User: A phenylalanine sits amid hydrophobic and acidic side chains on a helix of my target, a CheY or CheY-like receiver domain from Qipengyuania. How does this minibinder meet it?

Target: MSLSNRILIVDDEALIAFDFEMTLVDAGYDVLGPATSLDEALDMVSEETPRAAVLDIDLNARPVWPLARKLRESGTHIVFVSANLRHEELATEFKDEPRLDKPVCEGDLLKALNQGLAEQPAHCH

Starting binder: SAARRRRINPRKAEIRRAIRKVIAERGAHLARAARKGRDKAAKDDEFKREFERLKAEWWRLKRQD

Predicted starting complex, target first:
């Protein structure tokens, strides 16, 4: 299955997910979702494989790892976001994927996405 | 592909700032409520209503782009 041009956003906090969406839309990207639960996100990717994904790690006390594994197997560029980056999976299984501390700086988000999309990031302080 | 650039619509930018303020204030409110063990549902409902109003206006302006 080929990758769509859309970027998936998954965060169980709807306000934060929308802030990510505004950042991406204003930068000219198309968004898949946002999804606010692991199950919703899994349903979306079963129908469309995004070219990149912004993934919060803790989704209502369920970790994002099943989704992240499926997306990496499909070639999706993953950027993790979290208030807590002390997950062993980030040091081992996902050691090569970028990760950002919450609150997420707009420029850092765009820069991390650009690594997989080959586009210039917007400025961030 | 064509270069993608962030466009700054002054009205959309104002709404984004307002939404980020709601996020910050709600976060602080929820953190205080958790420390005190108090239910502050009415205040949380106020934050959610303001967020939905701002989100609807942001999409309205986007459709004009």
């Amino acid at each position: 299955m080929s990758l769509s041009n859309r970027i998936l956003i998954v965060d169980d906090e709807a306000l934060i997910a929308f802030d990510f969406e505004m950042t991406l839309v204003d930068a000219g990207y198309d968004v898949l979702g946002p999804a606010t639960s692991l199950d919703e996100a899994l349903d979306m990717v079963s129908e469309e494989t995004p070219r990149a994904a912004v993934l919060d790690i803790d989704l209502n006390a369920r970790p994002v790892w099943p989704l992240a594994r499926k997306l990496r197997e499909s070639g999706t560029h993953i950027v993790f976001v979290s208030a807590n980056l002390r997950h062993e999976e980030l040091a081992t299984e996902f050691k090569d994927e970028p990760r950002l501390d919450k609150p997420v700086c707009e420029g850092d988000l765009l820069k991390a996405l650009n690594q997989g999309l080959a586009e210039q990031p917007a400025h961030c302080h | 592909s064509a270069a993608r650039r962030r466009r700054i619509n002054p009205r959309k930018a104002e709404i984004r700032r307002a939404i980020r303020k709601v996020i910050a204030e709600r976060g602080a409110h929820l953190a205080r409520a958790a420390r005190k063990g108090r239910d502050k549902a009415a205040k949380d409902d106020e934050f959610k209503r303001e967020f939905e109003r701002l989100k609807a206006e942001w999409w309205r302006l986007k459709r004009q782009d």

Advisor: The structures and all effects on binding come from computational prediction, not measurement. That phenylalanine, target F18, touches I19 on the binder's first helix and F51, K55, W58 and W59 on its second. Nearby, binder K12, R16, R20 and R26 form salt bridges with the target's acidic residues. Each mutant is compared with the template, the best design so far.

User: What do R7Y, I23L, F51L and K55W do together?

Advisor: Predicted binding is greatly reduced. In the template, I23 touches target L15, K55 touches F18, F51 touches both, and R7 has no steady partner. The mutant has no reliable pose, so no single substitution can be blamed.

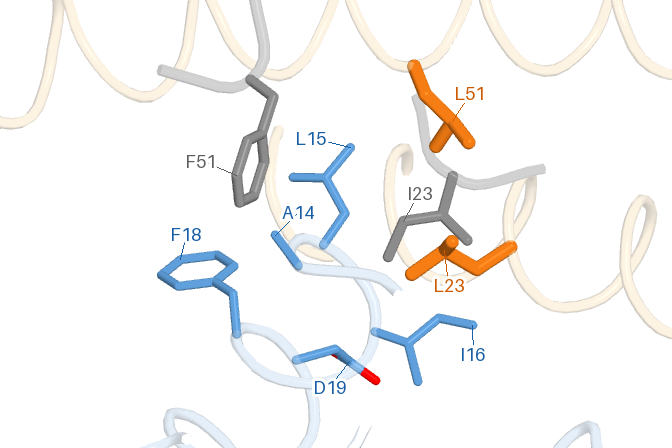
I23L and F51L near target L15 and F18, with old side chains gray, new ones orange and target residues blue. The close-ups each come from a single predicted structure, whose polar contacts are dashed; the text counts only contacts that most of the models share.

User: And I19F, R20K, R26L and K62R?

Advisor: This mutant underperforms badly in silico and cannot be placed with confidence. The substitutions alter residues that cover target F18, M22 and V25, and arginines that pair with D19, E106 and E13.

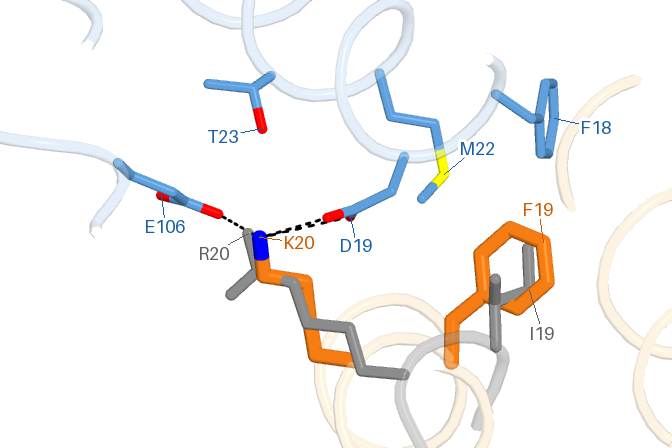
R20K and I19F beside target F18, D19, M22 and E106.

User: What about R5K, R16K, R20P and F51W?

Advisor: It is predicted to bind far more weakly, with no dependable pose. Binder R16 normally bridges target D19, D26 and E106 and hydrogen-bonds to T23. Lysine may not reproduce that network, and proline may distort the first helix, but neither effect is isolated.

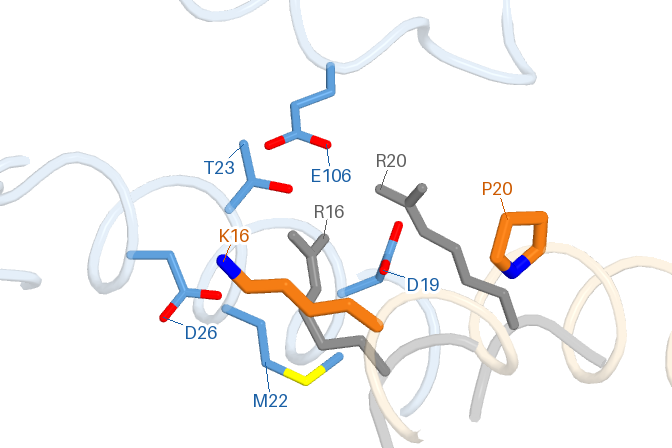
R16K and R20P, laid onto the template's pose, near target D19, T23, D26 and E106.

User: K62H alone?

Advisor: Predicted binding is improved, and this becomes the template. Histidine rests on target V25, as lysine does, while binder R16 loses its salt bridge to D26. These contacts do not explain the gain.

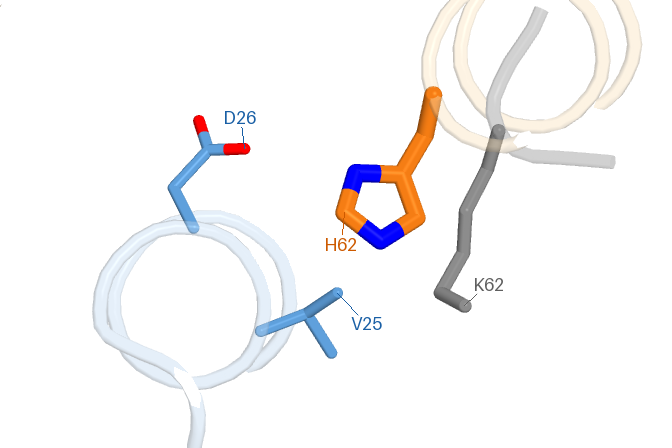
K62H beside target V25 and D26.

User: How about R16L, V22K, R26E and H62Q?

Advisor: The mutant falls far below the template in silico. Its pose is uncertain, but leucine cannot make the salt bridges of binder R16, and R26E puts a negative charge on the former partner of target E13. Either could contribute.

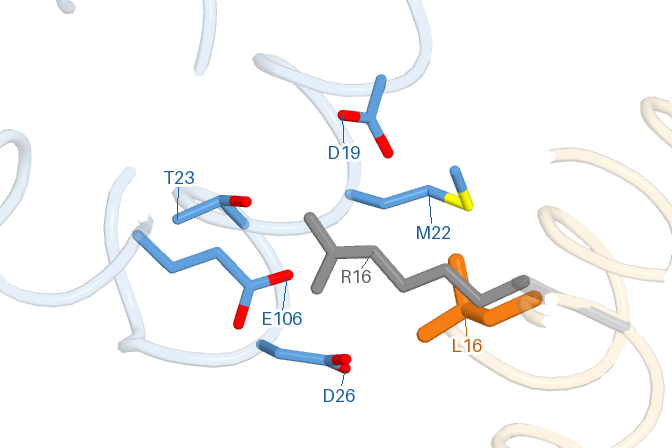
R16L, laid onto the template's pose, near target D19, T23 and E106.

User: K12R, I23F, F51I and H62M?

Advisor: Much weaker binding is predicted, without a trustworthy pose. Template I23 lies against target L15 and I16, and F51 against L15 and F18. Exchanging branched and aromatic shapes may spoil that fit, although the partners of target D26 and V25 change too.

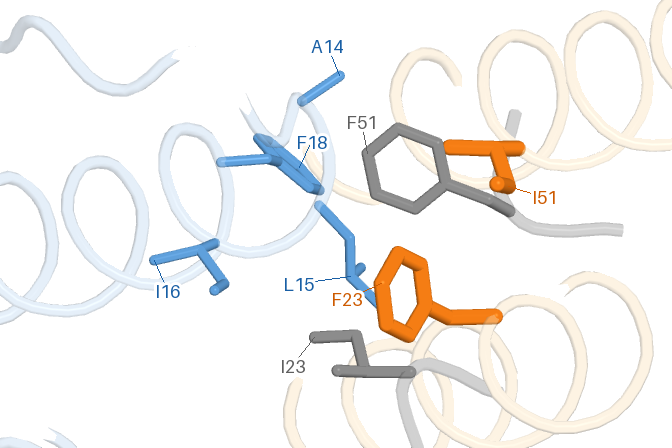
I23F and F51I beside target A14, L15, I16 and F18.

User: What happens with K12M, R16H, R20V and F51W?

Advisor: Predicted binding drops sharply, and no clear pose emerges. The binder gives up the positive charges facing target D19, D26 and E106, a plausible cause, though the larger ring at position 51 may also matter.

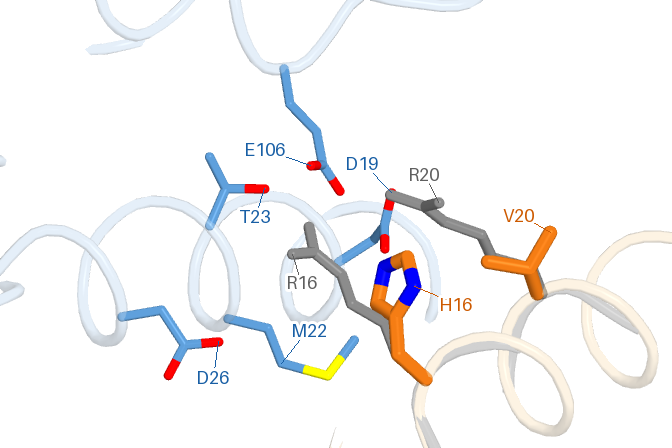
R16H and R20V, laid onto the template's pose, near target D19, D26 and E106.

User: And I8V?

Advisor: Predicted binding is essentially unchanged, so the template stays. The shorter valine loses isoleucine's contact with target D26, and binder I23 leaves target I16, suggesting that neither contact counts for much.

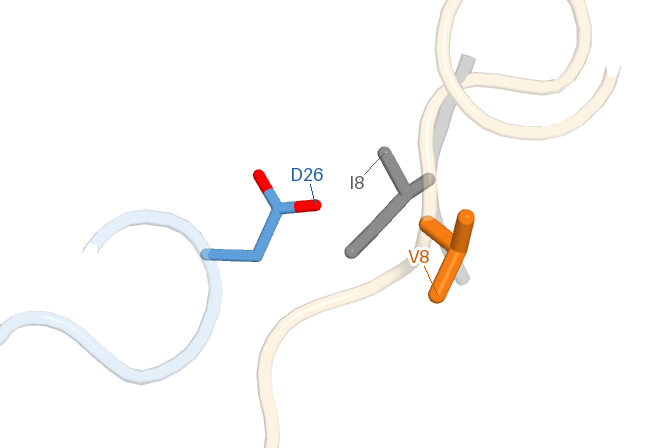
I8V near target D26.

User: W59R?

Advisor: It underperforms in silico. Tryptophan spreads over target F18, E21 and V25. Arginine keeps F18 and forms a salt bridge with E21, but loses V25, while binder W58 loses target D26. The new charge pair apparently cannot replace the broad ring's packing.

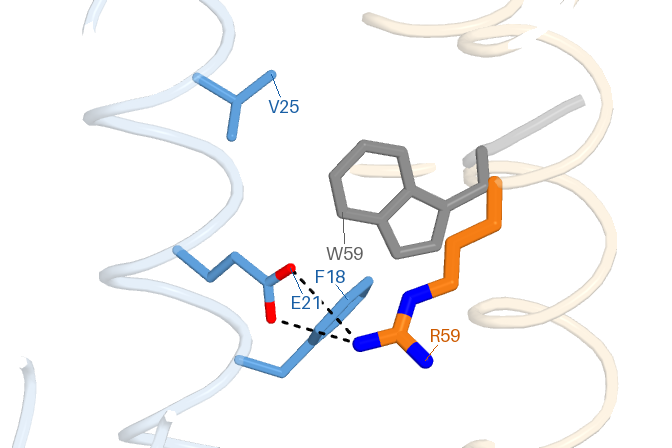
W59R beside target F18, E21 and V25.

User: What of R6A, K12M, I19F and R20K?

Advisor: Predicted binding is strongly reduced. The new phenylalanine adds contacts with target L15 and D19, and lysine keeps the bridges to D19 and E106, though not the packing on D19. Target D26 loses its bridge to binder K12 and its faint contact with R6, but regains R16. A wider reach at one position evidently does not ensure a better design.

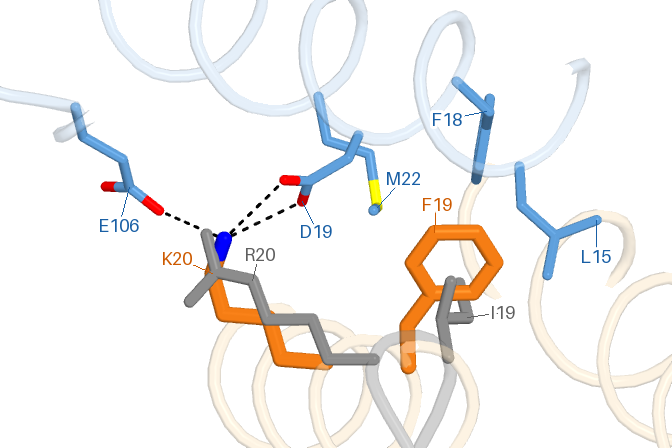
I19F and R20K beside target L15, F18, D19, M22 and E106.

User: I23F, R26H, F51I and W59V?

Advisor: This mutant is predicted to bind much more weakly, and its placement is unresolved. Two binder rings that cover target F18 become smaller branched side chains, which may leave it poorly buried, and the arginine facing E13 is also gone.

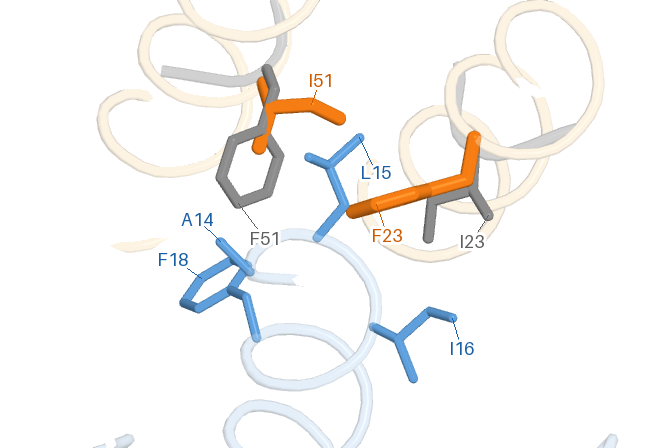
I23F and F51I, laid onto the template's pose, near target L15, I16 and F18.

User: What does R6E do?

Advisor: It performs about the same in silico and is not kept. Arginine only grazes target D26, and glutamate has no steady contact, so this position seems peripheral enough to tolerate charge reversal.

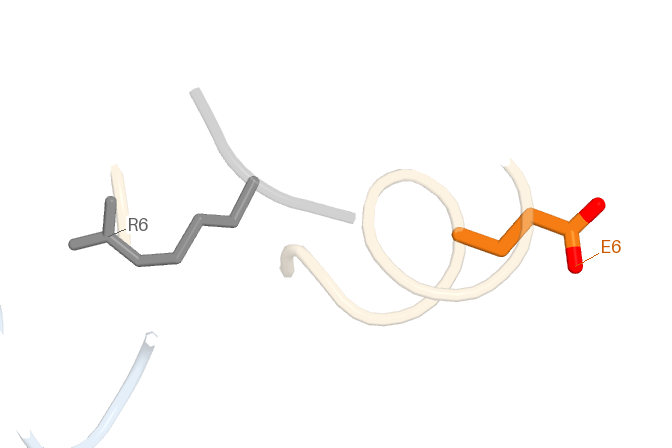
R6E, with the old binder laid onto the new pose and no target residue close enough to draw.

User: And I23W?

Advisor: Predicted binding is reduced. Tryptophan keeps target L15 but loses I16, and the pose shifts: binder R26 parts from target E13, and R20 stops packing against D19. The ring is probably too bulky here.

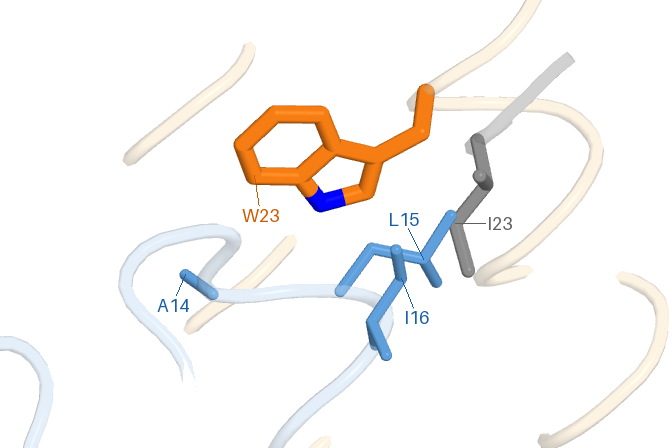
I23W beside target A14, L15 and I16.

User: F51M?

Advisor: The mutant underperforms by a wide margin in silico. Phenylalanine spans target L15 and F18, whereas methionine yields no convincing pose. Since this substitution comes alone, it suggests that a flexible hydrophobic chain cannot stand in for the flat ring.

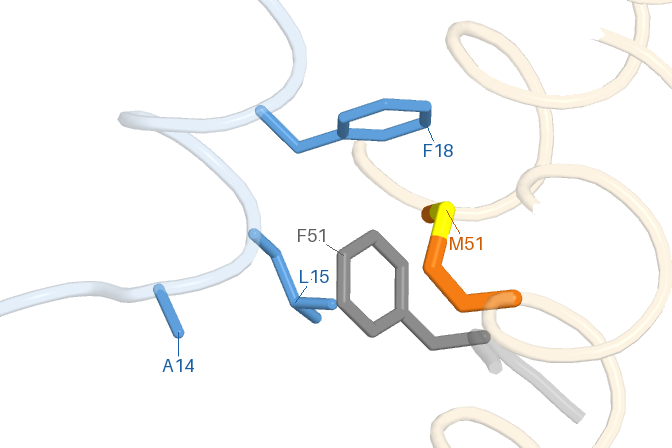
F51M beside target A14, L15 and F18.

User: How about P10R, A18E, I23H and K48M?

Advisor: It is predicted to bind far more tightly and becomes the template. Methionine reaches target L15, where K48 has no steady contact, and histidine retains isoleucine's contacts with L15 and I16. Binder I19 and V22 also settle onto L15, while R10 and E18 have no steady partners. The R26 bridge to target E13 and R20's packing on D19 are lost. Better burial of L15 may explain the gain, but no substitution can be credited alone.

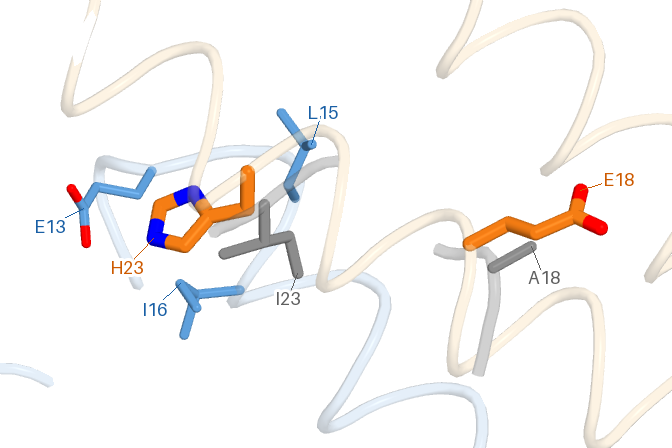
I23H and A18E, shown with target E13, L15 and I16.

User: And R20E?

Advisor: Weaker binding is predicted, so arginine stays. It bridges target D19 and E106, whereas glutamate loses both bridges and brings a negative charge close to D19, probably repelling it.

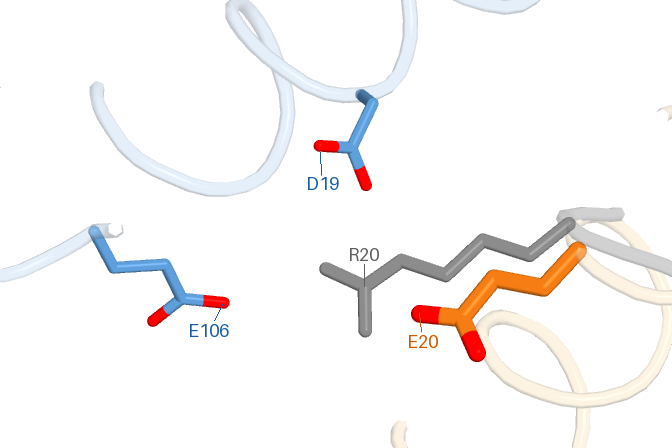
R20E beside target D19 and E106.

User: Which design ranks highest overall?

Advisor: The one carrying P10R, A18E, I23H, K48M and K62H, which far outperforms the start in silico and has a confidently predicted interface.

Final binder: SAARRRRINRRKAEIRREIRKVHAERGAHLARAARKGRDKAAKDDEFMREFERLKAEWWRLHRQD

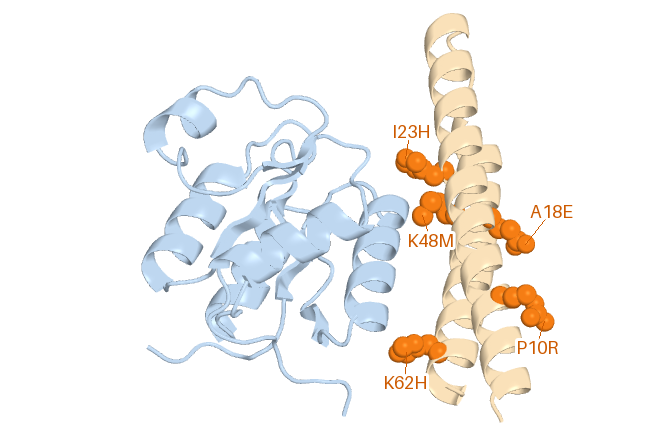
The final complex, with the target pale blue, the binder pale orange and side chains that differ from the start as orange spheres.

User: So what does this target want from a binder?

Advisor: The predictions favor close hydrophobic cover of target L15, F18, M22 and V25. Binder I19, V22, H23, M48 and F51 surround L15, while W58 and W59 lie across F18 and V25. Single substitutions support phenylalanine at 51, tryptophan at 59 and histidine over lysine at 62.

Beside that patch, they favor positive side chains: binder R16 and R20 facing target D19 and E106, and K12 facing D26, although only R20 is varied alone. They disfavor negative charge at binder position 20, tryptophan's bulk at 23, and giving up the aromatic rings at 51 and 59.